Student: How does a small helical binder grip a site that mixes greasy side chains with acidic loops? It has to cover the first without stranding the charges of the second.

Tutor: That is the problem posed by this nuclear transport factor 2 family protein from Actinomycetes. All the structures here are predictions, and the verdicts on binding are computed from them, not measured.

Student: The target sequence is: MSKNPALTGQDEAEIARLLADYAFSLDRRDWPRVVSLFTEDVSLQIAFDDYLPEAADFQGTSSGSKAVVEGLSQQFKKYDGTQHLLGASQFEVTDGGVHAVTQFVAHHHRGSDYYHTGGTYDDDLVRTPEGWKIARRALLVHWTTGSPDVALAP

The starting minibinder is: MTLKELVEIARKNLDELKDALDKLENTDDADDKKKYKKEIVKNFTEFLENYREFIRKNRKAEETEETKKLLKEAKKLSGEVGKLFPYPFM

Where do they meet?

Tutor: The binder's second and third helices flank target F48, and its tail sets Y87, F89 and M90 among largely hydrophobic target residues. Each step makes replacements in the parent, meaning the best design so far.

Student: Begin with K83T. This lysine, in the binder's third helix, rests on target T61.

Tutor: It is expected to make little difference, so the parent stays. Threonine still touches T61, although binder M90 loses a backbone hydrogen bond to target H108. The lysine's charge seems dispensable.

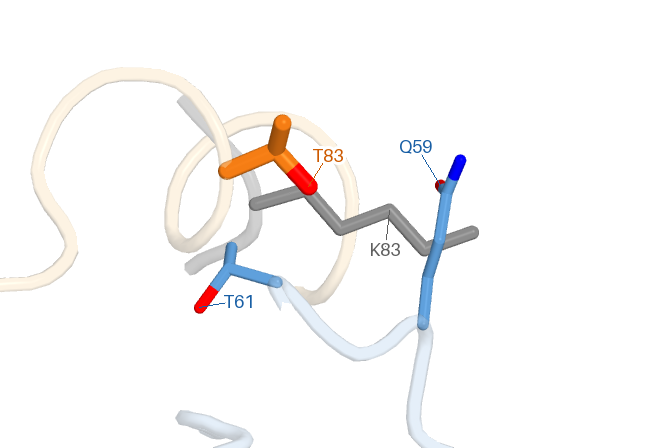
K83T beside target Q59 and T61, with the old side chain gray, the new one orange and target residues blue. Dashes in these pictures mark polar contacts in a single prediction; some don't hold up in repeat predictions, and the text doesn't count them.

Student: What about K37L, in the second helix, where the lysine lies against target P154?

Tutor: That is expected to hurt, and we keep lysine. The variant cannot be placed reliably on the target, so there are no contacts to explain the result.

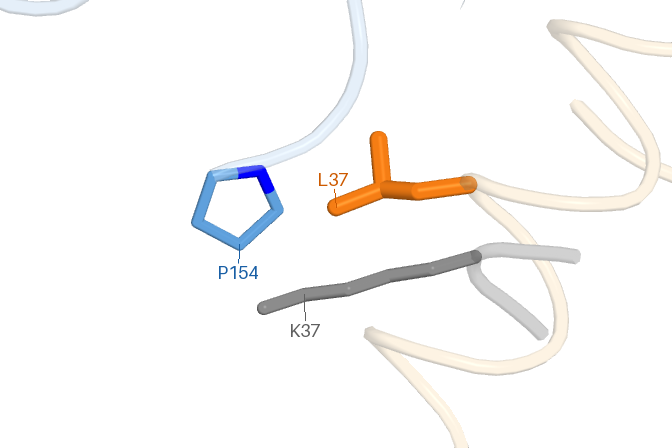
K37L laid onto the earlier design's pose, near target P154.

Student: P88A changes a tail proline that touches target Q75 and L152.

Tutor: This replacement is expected to help and becomes the parent. Alanine meets target A151, while binder K37, V41 and F44 gain contacts with target A153, D149 and F48, respectively. Removing the rigid ring may let the tail and second helix settle more comfortably.

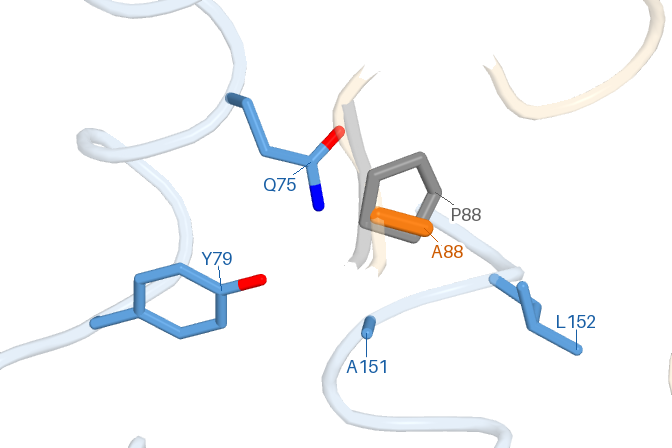
P88A with target Q75, Y79, A151 and L152.

Student: In that parent, second-helix I55 touches target Y51. What does I55L do?

Tutor: It is also expected to help, and is carried forward. Leucine lies against target D49, though binder V81 leaves target F48. Leucine branches farther from the backbone, which generally suits a helix and may fit this loop better.

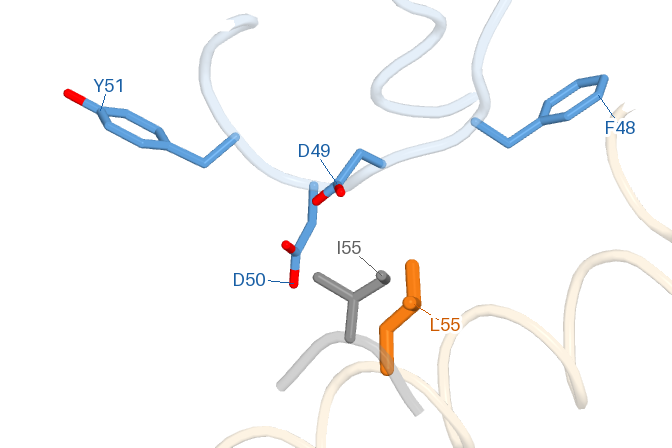
I55L with target F48, D49, D50 and Y51.

Student: Binder K37 now touches target A153 and hydrogen-bonds to the backbone of P154. How about K37H?

Tutor: Expect it to hurt; lysine stays. Histidine touches both residues but lacks the hydrogen bond, and neighboring contacts shift. Since leucine also fares worse, a long, flexible, positive side chain may suit the target's chain end.

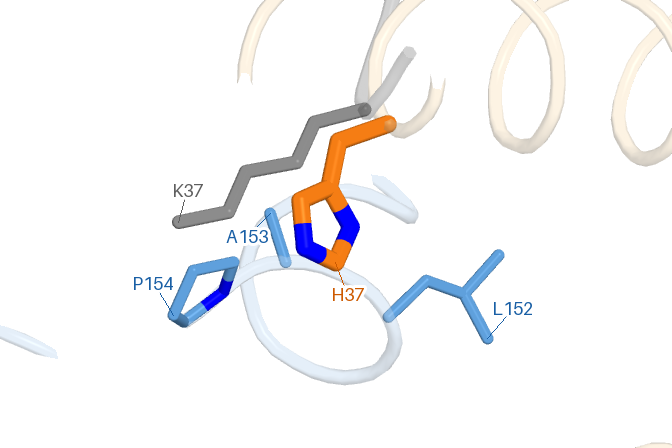
K37H with target L152, A153 and P154.

Student: K83E reverses the charge of the lysine resting on target T61.

Tutor: The reversal is expected to hurt and is dropped. Glutamate only grazes target Q59, and binder F89 loses target T144. Threonine kept the T61 contact and was tolerated, so losing that contact, or adding negative charge near an acidic target, may be the cost.

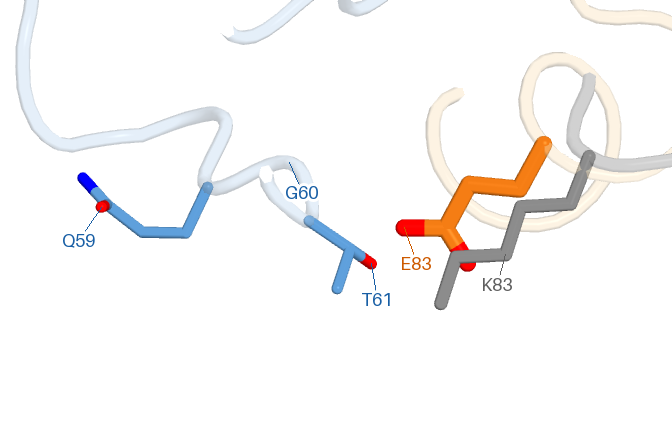
K83E with target Q59, G60 and T61.

Student: Second-helix R59 forms salt bridges with target D49 and D50. What happens with R59Y?

Tutor: It is expected to hurt, so arginine remains. Tyrosine finds no lasting partner, and binder K37 loses its hydrogen bond. A neutral ring probably cannot replace the charge pairing with those aspartates.

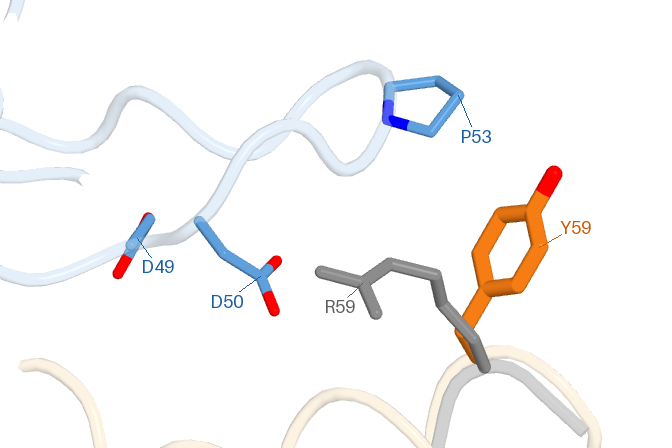
R59Y with target D49, D50 and P53.

Student: Suppose R59Y comes with S78H, at a third-helix serine that just brushes target F48.

Tutor: Together they are expected to hurt, and neither is kept. Histidine presses on F48 and binder K75 pairs with target D49, but tyrosine again lacks a partner. The lost arginine could account for the result; histidine's own effect is unclear.

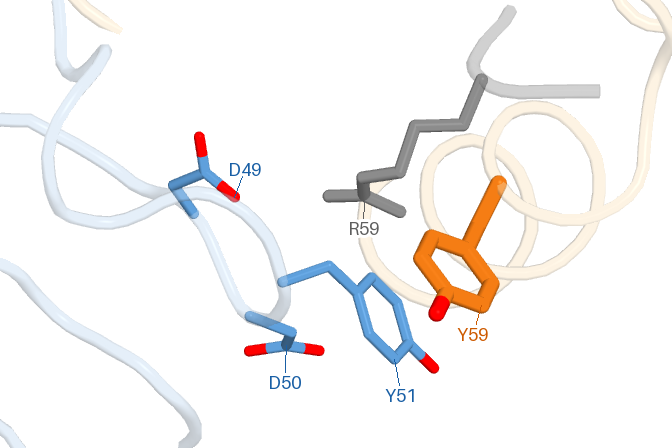
R59Y, from the variant that also carries S78H, with target D49, D50 and Y51.

Student: R52F replaces another second-helix arginine, one that hydrogen-bonds to the backbone of target H142.

Tutor: Here the replacement is expected to help, giving a new parent. Phenylalanine lies against target F48, D49, D50 and H142, and binder S78 closes on F48. Broad packing beside an aromatic residue apparently outweighs the hydrogen bonds lost here and at binder K37.

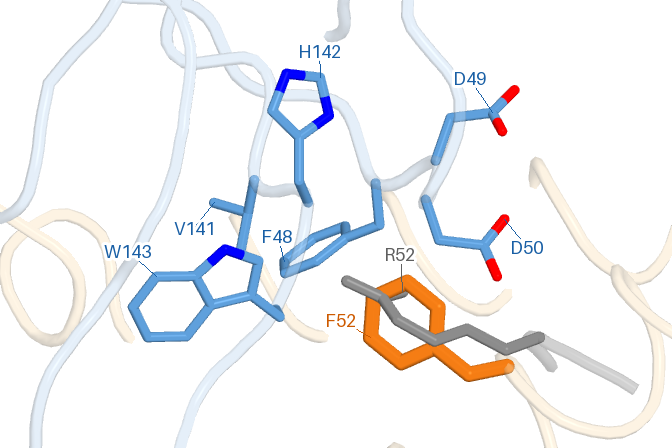
R52F with target F48, D49, D50, V141, H142 and W143.

Student: And E63R? That glutamate, in the loop after the second helix, has no lasting contact with the target.

Tutor: Predicted binding is essentially unchanged, as is the parent. Arginine finds no partner either, which probably explains why the charge matters so little.

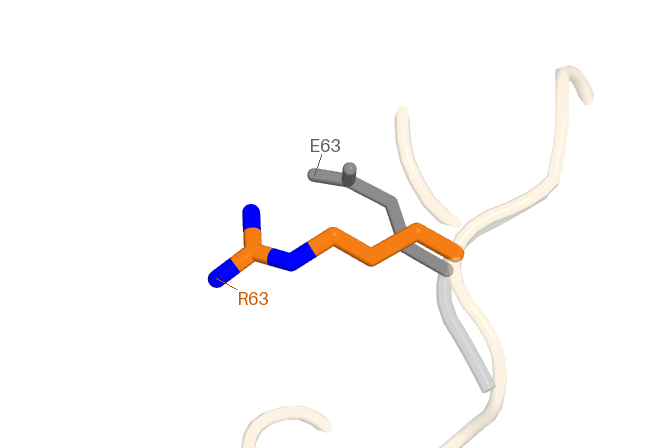
E63R, with no target residue close enough to be drawn.

Student: L48A shortens a second-helix leucine that sits against target F48.

Tutor: This is expected to hurt badly, and leucine stays. Alanine falls out of contact, while binder V41 loses target L152 and binder F52 loses target D49. The leucine's bulk may support the surrounding interface as well as covering F48.

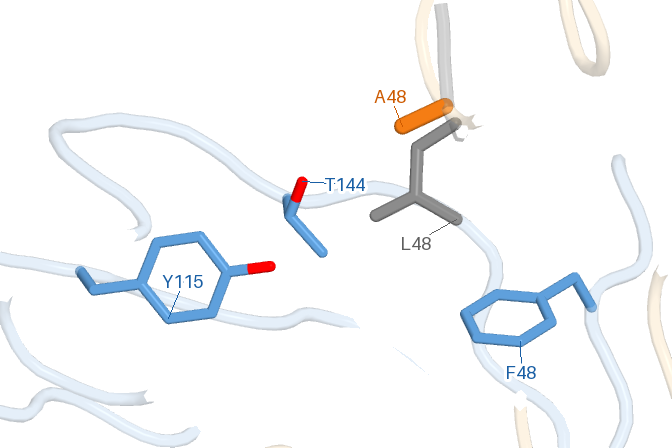
L48A with target F48, Y115 and T144.

Student: Now take N58Y, in the second helix, together with E63R. Neither old residue holds a contact with the target.

Tutor: The pair is expected to help, and both enter the parent. Tyrosine rests on target L52, arginine forms a salt bridge with target E54, and binder L55 gains target D50 and A55. E63R alone changed little, so tyrosine seems to make the difference, perhaps partly by bringing arginine within reach. Binder L48 loses its F48 contact here, hinting that its value goes beyond that contact.

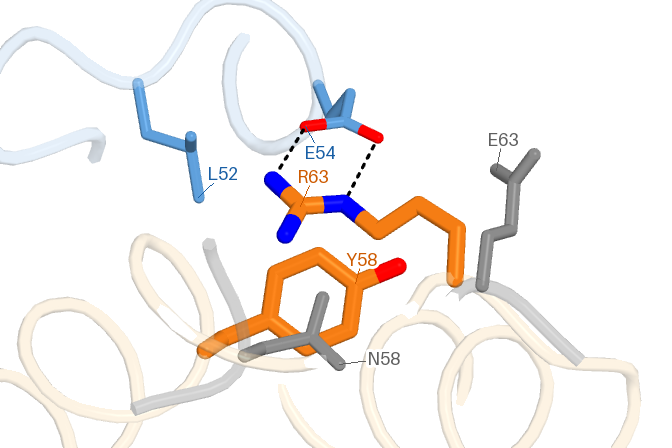
N58Y and E63R with target L52 and E54.

Student: S78A and G82L both lie in the third helix. The serine touches target F48, and the glycine skims target I46, F48 and T61.

Tutor: They are expected to hurt and are set aside. Alanine keeps F48, and leucine reaches target I46, A47, F48 and Q59. However, binder Y51 loses its hydrogen bond to the F48 backbone, and binder Y87 loses target V68. Leucine may wedge the surfaces apart, but neither replacement is tested alone.

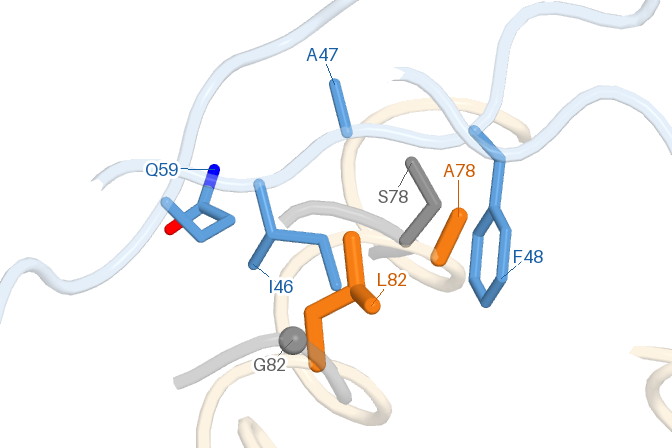
G82L and S78A with target I46, A47, F48 and Q59.

Student: What of G79L, at a third-helix glycine in faint contact with target Q59?

Tutor: It is expected to hurt a great deal, so glycine stays. Leucine meets target D57 and Q59, plausibly forcing greasy bulk into a tight, polar spot.

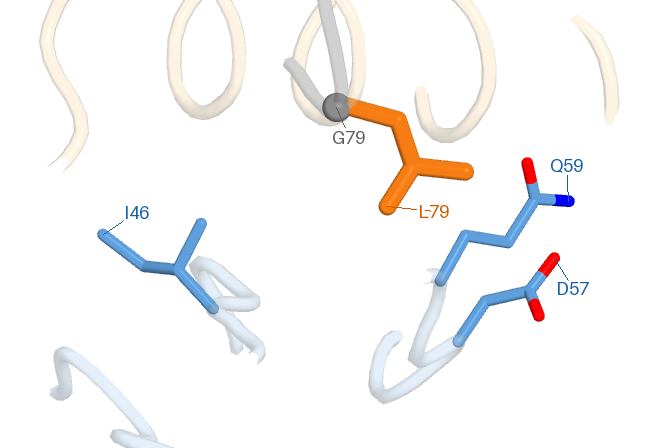
G79L with target I46, D57 and Q59.

Student: And G79S, at that same glycine beside target Q59?

Tutor: No real change is expected, and the parent stands. Serine rests on Q59, suggesting that the spot accepts a small polar group where it resists leucine.

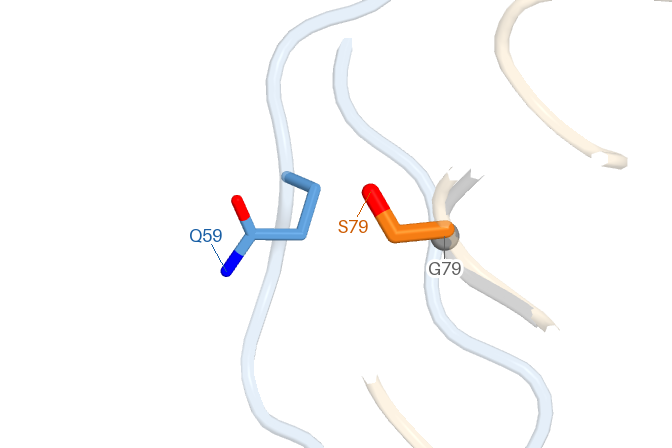
G79S with target Q59.

Student: L71F puts a ring in place of a third-helix leucine that touches target E54.

Tutor: That is expected neither to help nor to hurt, and we keep leucine. Phenylalanine touches target L52, E54 and A55, but binder Y58 loses L52. One contact may simply be traded for another.

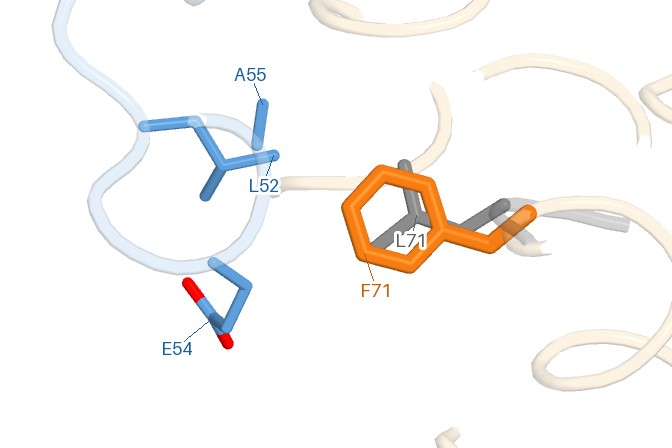
L71F with target L52, E54 and A55.

Student: F85R changes a tail phenylalanine lying on target L152.

Tutor: It is expected to hurt severely and is discarded. Arginine hydrogen-bonds to the backbone of target A151 and L152, but sits near the positive target K78. Binder F44, S78 and F89 also lose contacts. Repulsion and lost hydrophobic cover probably outweigh the new bonds.

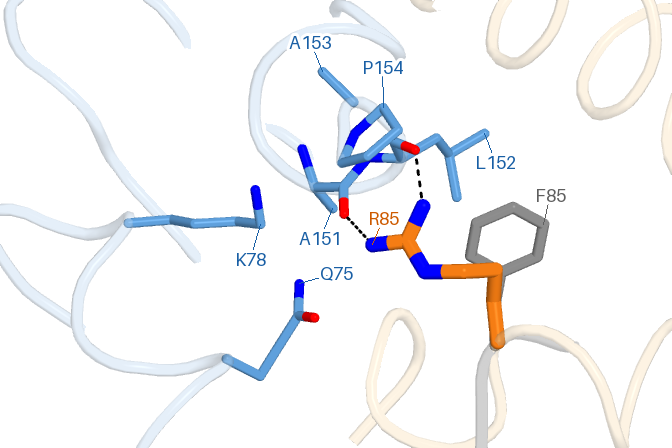
F85R with target Q75, K78, A151, L152, A153 and P154.

Student: Which design comes out best?

Tutor: The one carrying P88A, I55L, R52F, N58Y and E63R. Its predicted binding is far better than the start's, and its interface is modelled with confidence.

Its sequence is: MTLKELVEIARKNLDELKDALDKLENTDDADDKKKYKKEIVKNFTEFLENYFEFLRKYRKAERTEETKKLLKEAKKLSGEVGKLFPYAFM

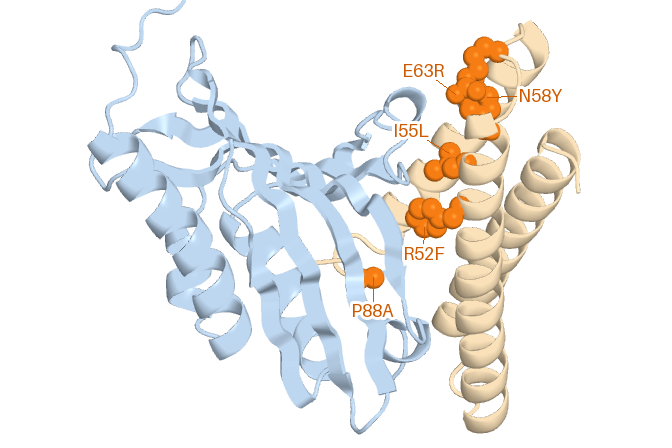
The final complex, with the target pale blue, the binder pale orange and side chains that differ from the start as orange spheres.

Student: So what does this target want from a binder?

Tutor: The predictions favor hydrophobic cover for target F48 and L152. On the binder, that means aromatic Y51 and F52 at the first, F44 and F85 at the second, and the supporting bulk of L48. Binder Y87, F89 and M90 anchor the tail with packing and hydrogen bonds, though they are never varied, and alanine suits position 88 better than proline.

Along the target's acidic stretch, the predictions favor binder L55 and R59 near D49 and D50, with binder Y58 on target L52 alongside binder R63 at target E54. Keep lysine at binder position 37 and a small residue at 79. Avoid negative charge at 83 and arginine in place of F85, and be wary of bulk at 82, where added contacts may cost an existing hydrogen bond.